Side-chain substitutions in a minibinder against CbpM

The starting design was a 93-residue minibinder that rested its first and third helices against a mostly helical, leucine-rich stretch of the bacterial chaperone modulatory protein CbpM. Every structure and every effect on binding described here was computed rather than measured.

Target sequence: MTAQQYEIIISRKHELVSVPGITLHELSRLCECHLSVAKRLFAIGLIEPQSTGTTPLFDRSAVVRARKALRLKRDLRLSFDAVALVMELLDRIDDLERRL

Starting binder sequence: SNNSAAGGPDDKEDLLAFVAAVNAGEIGKAKKLLEKVLEAARKERSPKAQNLIARLLAALSKNDPELMEIFKRYLKKYFPGMSEEEIEEIFNQ

Computed backbone of the complex, before any changes:
């Protein structure tokens, strides 16, 4: 039993067997950014929802990715377009290293 | 081994250092790092990677015509499979 499976099972709340995603508004709060910034990250494809219905919902991986993008954007003084491209290139480098 | 890769574990550091050098106005350092970034992408032989890098260079040189022309020359030199028309399209977006 993995730690994640254990966490789901012993959360002891019926709705924690399947963890719902978070809204873009909640994501903006977790990233400590304005909602308008989170909306832009979503619009340019930097973060992708786990479900898209009428209200897109996000998971922890989207929060991690948004925080990374915003940190790079701040530290390197990048436009949104530039940080999206940098993130895509970094992903590609990681993929190549994983293949050895 | 990954000895065929001048694009080993240092590629991420080179990319980030390049971007930082451009934004700091350190042109000599930026040119040296750009050569490393472009060579690694050339060896990968991936049109997708080359397109991403070209788009990044266009974004970094926005509103800087001299830097734009420098970046276009480097792209023509390192990515011969990328046509002049493709480069102009990318930079005129």
């Amino acid at each position: 039993m993995t730690a994640q499976q254990y966490e789901i099972i012993i959360s002891r709340k019926h709705e924690l067997v399947s963890v719902p995603g978070i809204t873009l508004h909640e994501l903006s709060r977790l990233c400590e950014c304005h909602l308008s910034v989170a909306k832009r990250l979503f619009a340019i494809g930097l973060i992708e929802p786990q479900s898209t219905g009428t209200t897109p919902l996000f998971d922890r991986s989207a929060v991690v990715r948004a925080r990374k993008a915003l940190r790079l954007k701040r530290d390197l003084r990048l436009s949104f377009d530039a940080v999206a491209l940098v993130m895509e290139l970094l992903d590609r480098i990681d993929d190549l290293e994983r293949r050895l | 081994s990954n000895n065929s890769a001048a694009g080993g574990p240092d590629d991420k550091e080179d990319l980030l250092a390049f971007v930082a050098a451009v934004n700091a106005g350190e042109i000599g350092k930026a040119k040296k790092l750009l050569e490393k970034v472009l060579e690694a992408a050339r060896k990968e032989r991936s049109p997708k990677a080359q397109n991403l890098i070209a788009r990044l260079l266009a974004a970094l040189s926005k509103n800087d015509p001299e830097l734009m022309e420098i970046f276009k020359r480097y792209l023509k030199k390192y990515f011969p499979g990328m046509s002049e028309e493709e480069i102009e399209e990318i930079f005129n977006q």

Binder residues L15, L52, I53 and L56 gathered around target L89, while binder V19 lay against target L76 and L78. Around this hydrophobic center, binder K12 formed a salt bridge with target D94, and binder E44 and S46 made polar contacts with target R92. Each variant was built on, and compared with, the best design so far, called the parent.

The first variant, A20L, enlarged a helix 1 alanine that only grazed target L76. The substitution weakened predicted affinity. No reliable pose emerged, so the reason is uncertain, but leucine may have needed more room than the site offered.

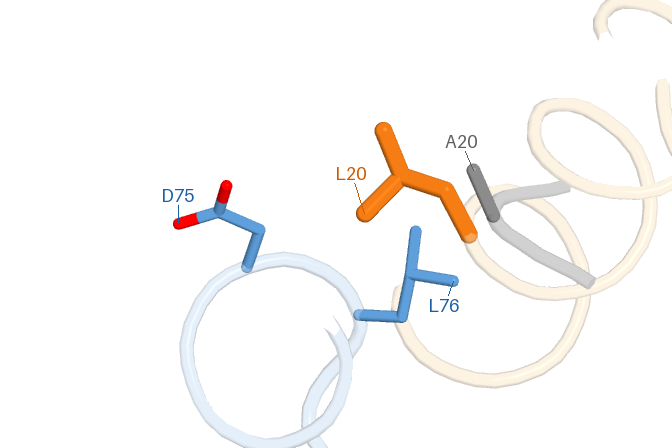
Binder substitution A20L near target D75 and L76, with the old side chain in gray, the new one in orange and target residues in blue. Only one of the repeated predictions is pictured each time, with dashes for its possible hydrogen bonds; the discussion ignores those that don't recur across predictions.

R55M+A59Q+L60K changed helix 3, where R55 lay against target L85, A59 met target A82, and L60 brushed target L78 and A82. With these included, the binder was predicted to fall far short of the parent. It could not be placed with confidence, perhaps because glutamine and lysine brought polar groups to a largely nonpolar patch.

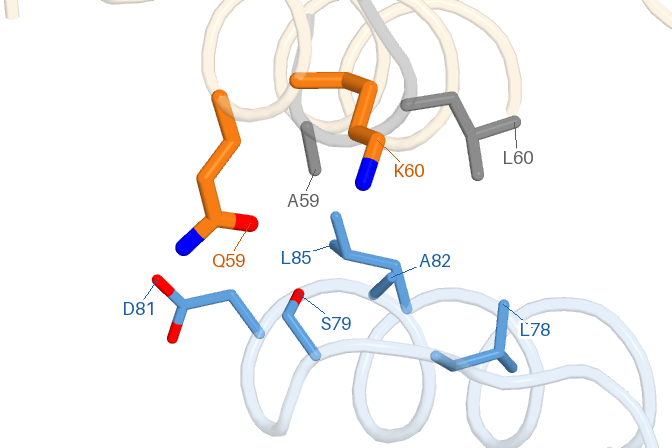
L60K and A59Q laid onto the parent's pose, with target L78, S79, D81, A82 and L85.

A20I+K48A+A49L replaced the alanine near target L76, a lysine skimming target E88 and R92, and an alanine resting on target R92. For this combination, predicted binding was lower. The pose was uncertain, though added bulk at binder position 20 was again a possible cause.

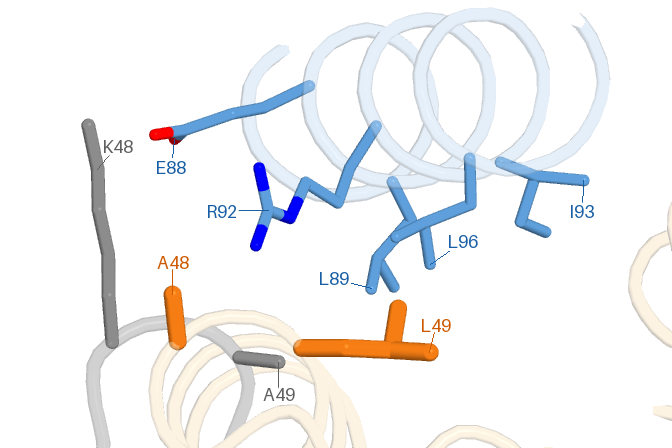
A49L and K48A beside target E88, L89, R92, I93 and L96.

L16V+L52A+L56F reached into the center. Binder L16 lightly touched target L72, L76, V86 and L90, binder L52 met target E88 and L89, and binder L56 nestled among target A82, L85, V86 and L89. These substitutions badly hurt modelled binding and left no dependable pose. Shrinking two leucines while enlarging another probably spoiled the fit, even though all stayed nonpolar.

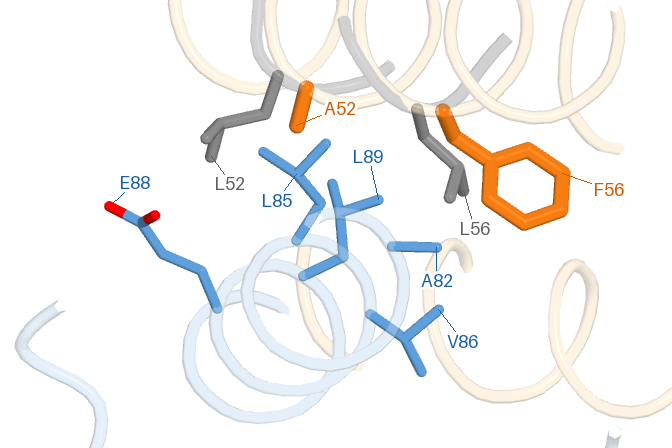
L56F and L52A laid onto the parent's pose, with target A82, L85, V86, E88 and L89.

L15A+E44I+A59F altered the leucine on target L89 and L90, the helix 2 glutamate paired with target R92, and the alanine facing target A82. Together they sharply lowered predicted affinity. With no trustworthy pose, lost packing, a lost charge pair and crowding by phenylalanine all remained plausible causes.

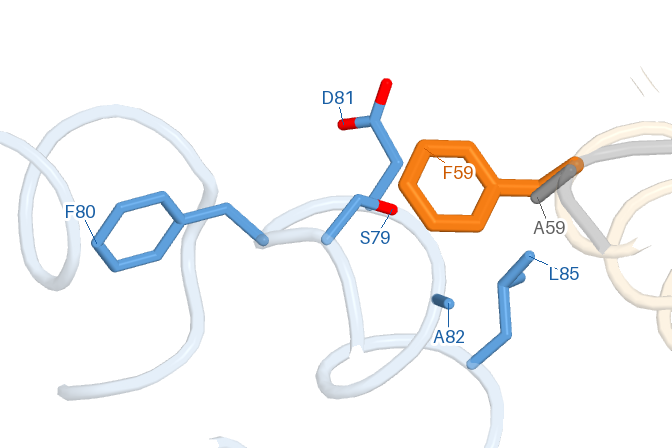
A59F laid onto the parent's pose, with target S79, F80, D81, A82 and L85.

L52H+L56M exchanged both helix 3 leucines touching target L89. In silico, this looked like a major downgrade, and no clear pose formed. Histidine is more polar than leucine and methionine more flexible, so either might have packed less well.

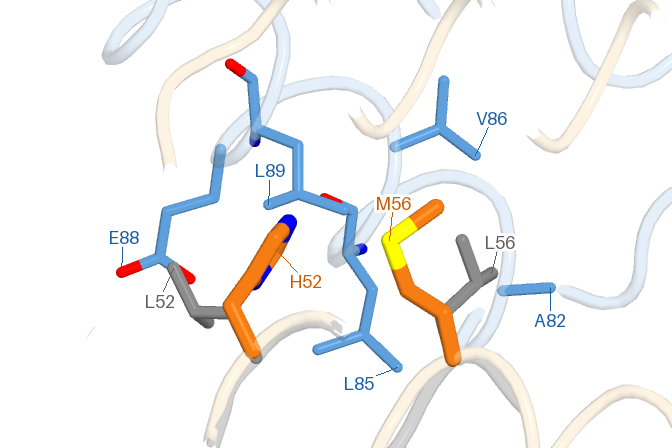
L56M and L52H laid onto the parent's pose, with target A82, L85, V86, E88 and L89.

A20V made a more modest enlargement of the alanine beside target L76. It weakened predicted affinity and left the pose unresolved. Leucine and valine had each lost ground alone, and isoleucine in combination, suggesting that binder position 20 suited a small residue.

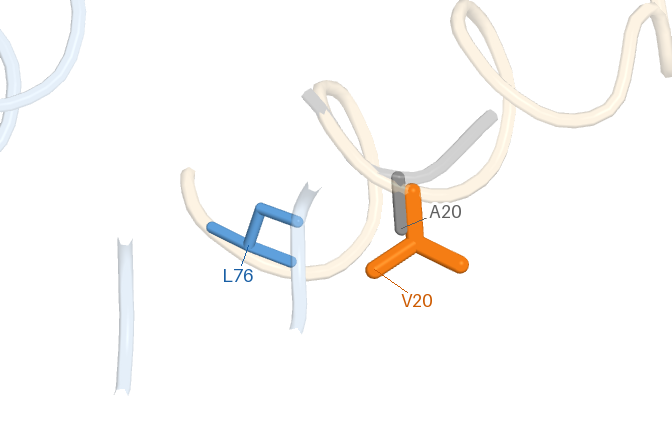
A20V beside target L76.

A49I put a branched side chain in place of the helix 3 alanine on target R92. With it, the binder was expected to outbind the parent, and this variant became the new parent. I49 still lay against target R92, which lost its salt bridge to binder E44 and its hydrogen bond to binder S46. More nonpolar surface against the arginine's hydrocarbon stem may have outweighed those losses.

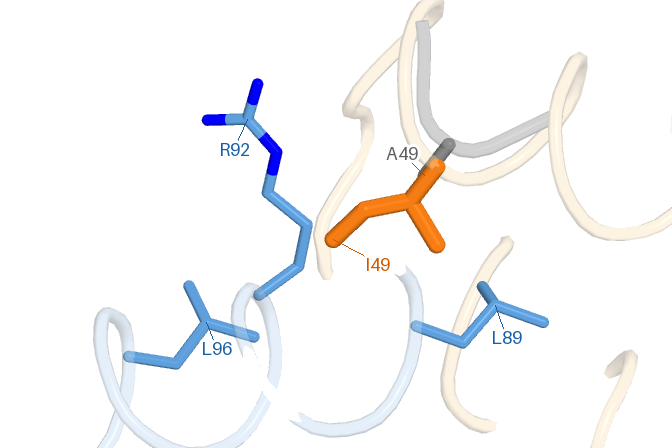
A49I with target L89, R92 and L96.

D10L+E44D+K48L came next. In the parent, loop residue D10 had no lasting target contact, E44 touched target L96 and paired with target R99, and K48 held its positive charge close to target R92. Predicted binding was far higher, and all three substitutions were carried forward. L10 took over from binder D11 on target I93, L48 rested on target R92, and both D44 and binder I49 touched target L96. New hydrophobic packing and relief of charge repulsion were likely contributors, though neither was tested alone.

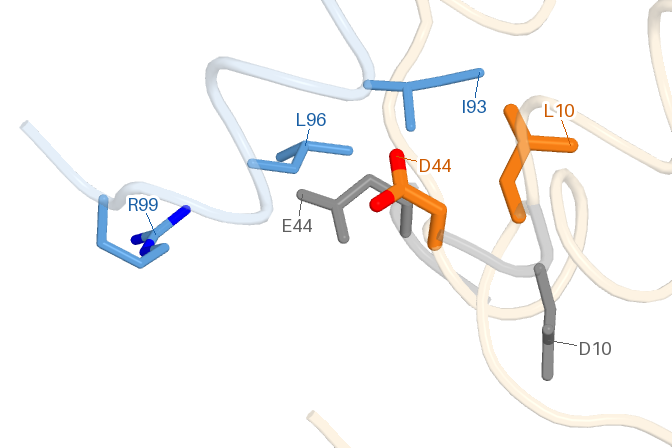
E44D and D10L with target I93, L96 and R99.

L10Y+I53V+A59V changed residues lying on target I93, L89 and A82, respectively. The combination greatly hurt computed binding. Each position kept its partner, and V59 also reached target D81 and L85, while binder K12 stopped packing against target D94. These contacts did not readily explain so large a drop.

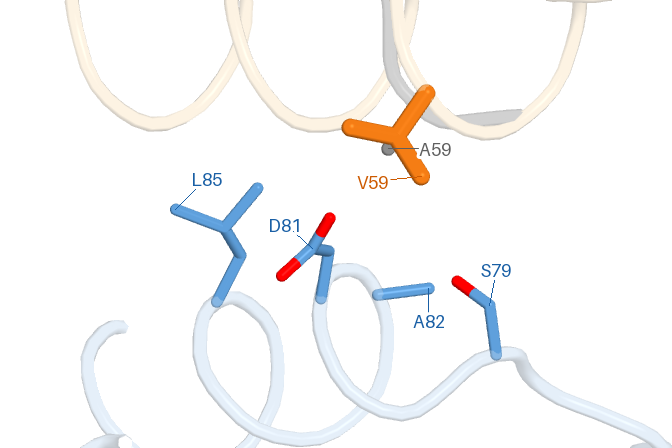
A59V with target S79, D81, A82 and L85.

D44I+L52I+R55I placed isoleucines where the binder met target L96, E88 and L89, and L85. This lowered predicted affinity steeply, leaving no convincing pose. Isoleucine branches close to the backbone and may not have matched the reach of leucine or arginine.

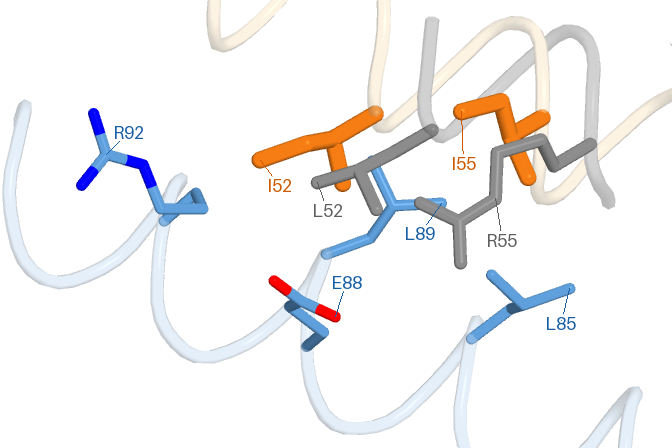
L52I and R55I laid onto the parent's pose, with target L85, E88, L89 and R92.

L10R+L16Y+L52F replaced the leucines on target I93, near target L90, and against target E88 and L89. The calculation pointed to a severe downgrade and gave no firm placement. The aromatic rings may have been too bulky, or arginine a poor partner for target I93.

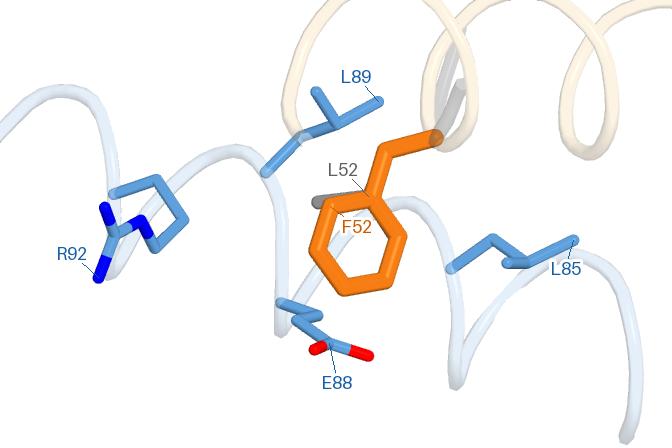
L52F laid onto the parent's pose, with target L85, E88, L89 and R92.

D11S+N23V changed a loop aspartate that now only brushed target I93 and a helix 1 asparagine hydrogen-bonded to the backbone of target L76. The pair improved predicted affinity and joined the parent. S11 stayed at the fringe of target I93, while V23 gave up the hydrogen bond and leaned on target R77. Packing along an arginine may again have helped, although removing the aspartate's charge could also have mattered.

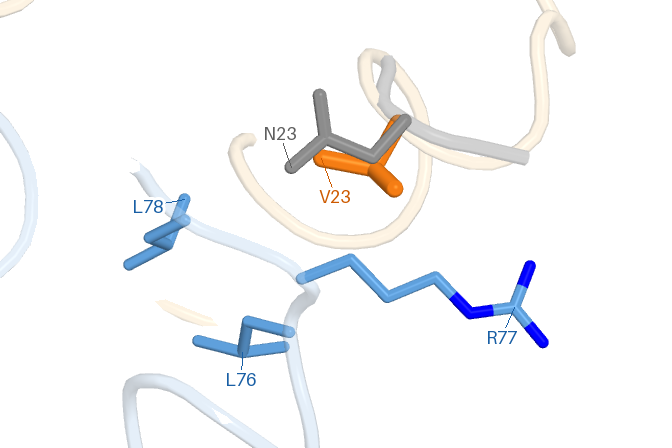
N23V with target L76, R77 and L78.

A5L+D44E altered a loop alanine with no stable target contact and the aspartate now just grazing target L96. Carrying both, the binder was predicted to trail the parent by a wide margin. The pose shifted, with E44 pairing with target R77, binder L48 leaving target R92, and L5 finding no steady partner. Earlier parents had held the original pose with E44, so glutamate alone was not an obvious explanation.

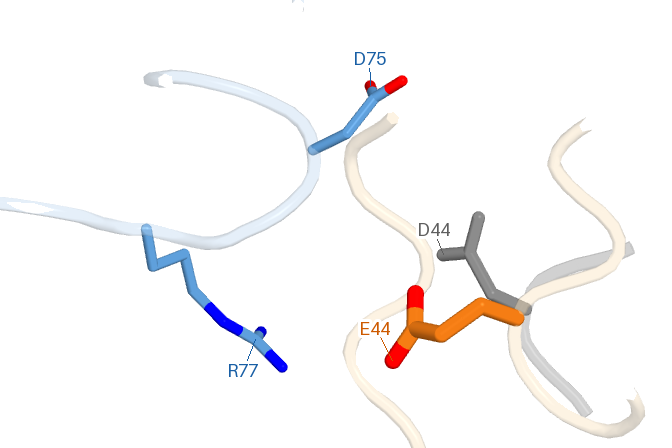
D44E with target D75 and R77, the parent laid onto the variant's pose.

L16V+L56P replaced a leucine now resting on target L90 and the central leucine among target A82, L85, V86 and L89. Modelled binding was far lower, with no credible pose. Proline probably disrupted helix 3, though L16V, present in an earlier losing variant too, may have shared the blame.

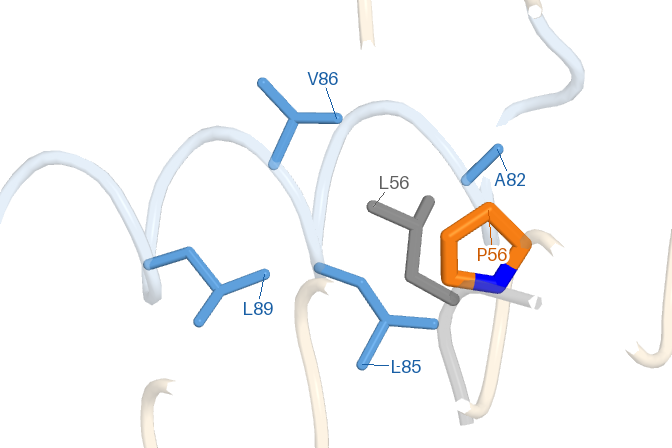
L56P laid onto the parent's pose, with target A82, L85, V86 and L89.

K12V shortened the helix 1 lysine that ran along target L90 and I93 to its salt bridge with target D94. This single substitution severely hurt predicted binding. Valine kept the hydrophobic contacts but lost target D94, and binder L56 slipped off target A82. The lysine's charge and reach therefore appeared important.

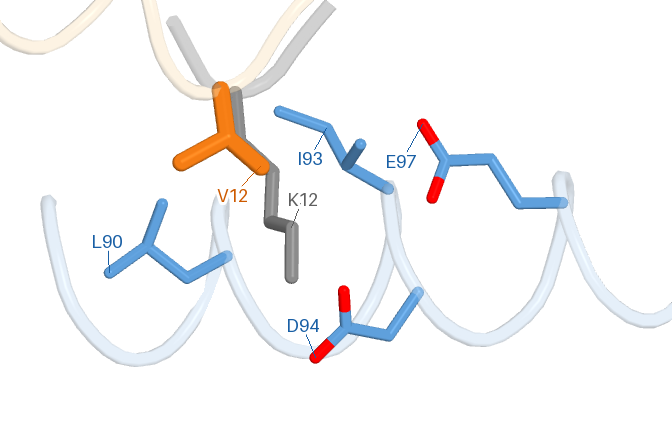
K12V with target L90, I93, D94 and E97.

R55A trimmed the arginine lying against target L85. It greatly lowered expected affinity. The binder moved to a different pose, in which A55 only skimmed target L76, suggesting that the long side chain had helped hold helix 3 in place.

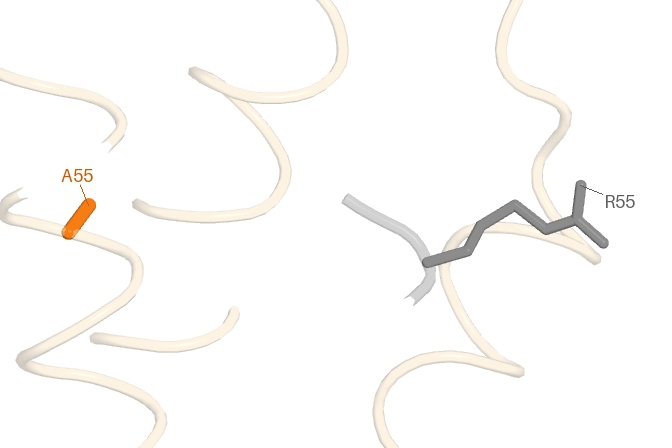
R55A with the parent laid onto the variant's pose and no target residue close enough to draw.

D44E+L48E+I53V changed residues near target L96, on target R92 and on target L89, respectively. In silico, it looked like a large step down. The pose shifted, none of the new residues held a target contact, and binder K12, V19 and L56 lost packing against target D94, L76 and A82. Placing glutamate near an arginine did not yield a salt bridge, and the loss of nonpolar surface may have loosened the interface.

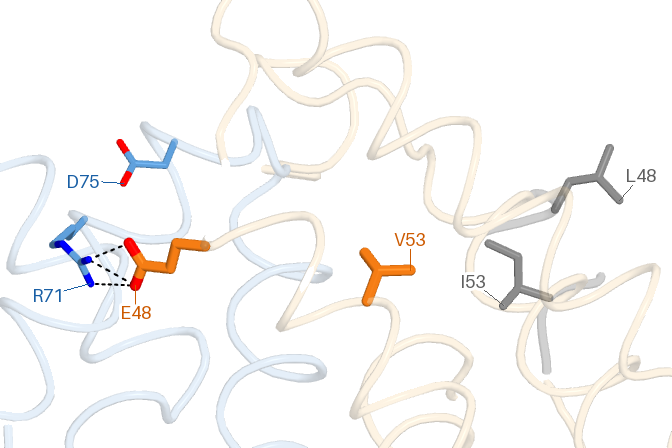
L48E and I53V with target R71 and D75, the parent laid onto the variant's pose.

The best design overall carried D10L+D11S+N23V+E44D+K48L+A49I. It had a confidently modelled interface and was predicted to bind far better than the start.

Final binder sequence: SNNSAAGGPLSKEDLLAFVAAVVAGEIGKAKKLLEKVLEAARKDRSPLIQNLIARLLAALSKNDPELMEIFKRYLKKYFPGMSEEEIEEIFNQ

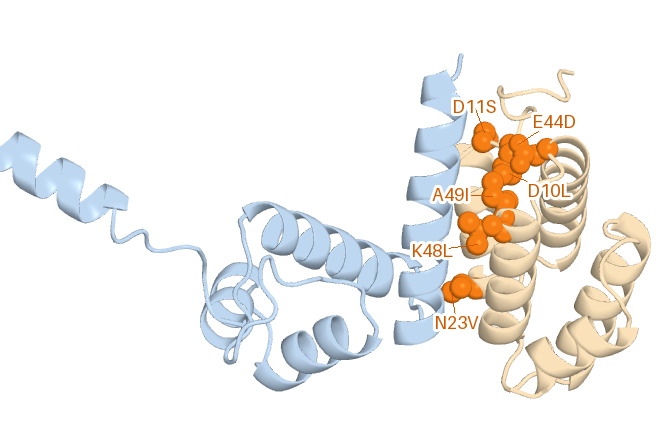
The final complex, with the target in pale blue, the binder in pale orange and side chains that differ from the start as orange spheres.

Against CbpM, the predictions favored a closely fitted aliphatic center: binder L15, L52, I53 and L56 around target L89, flanked by binder L16 on target L90 and binder V19 on target L76 and L78. Single substitutions supported keeping two long, charged binder residues, K12 for its salt bridge to target D94 and R55 for its packing on target L85. At the rim, the predictions preferred nonpolar side chains, even against arginine. The clearest case was binder I49 on target R92, while binder L10, V23 and L48, on target I93, R77 and R92, improved the design only as parts of combinations.

The predictions also favored keeping alanine at binder position 20 and, on evidence from combinations alone, at position 59. The changes to avoid were added bulk at those small sites, shortening binder K12 or R55, and reshaping binder L52 or L56, since every variant that replaced either leucine fared far worse, even when the replacement was hydrophobic.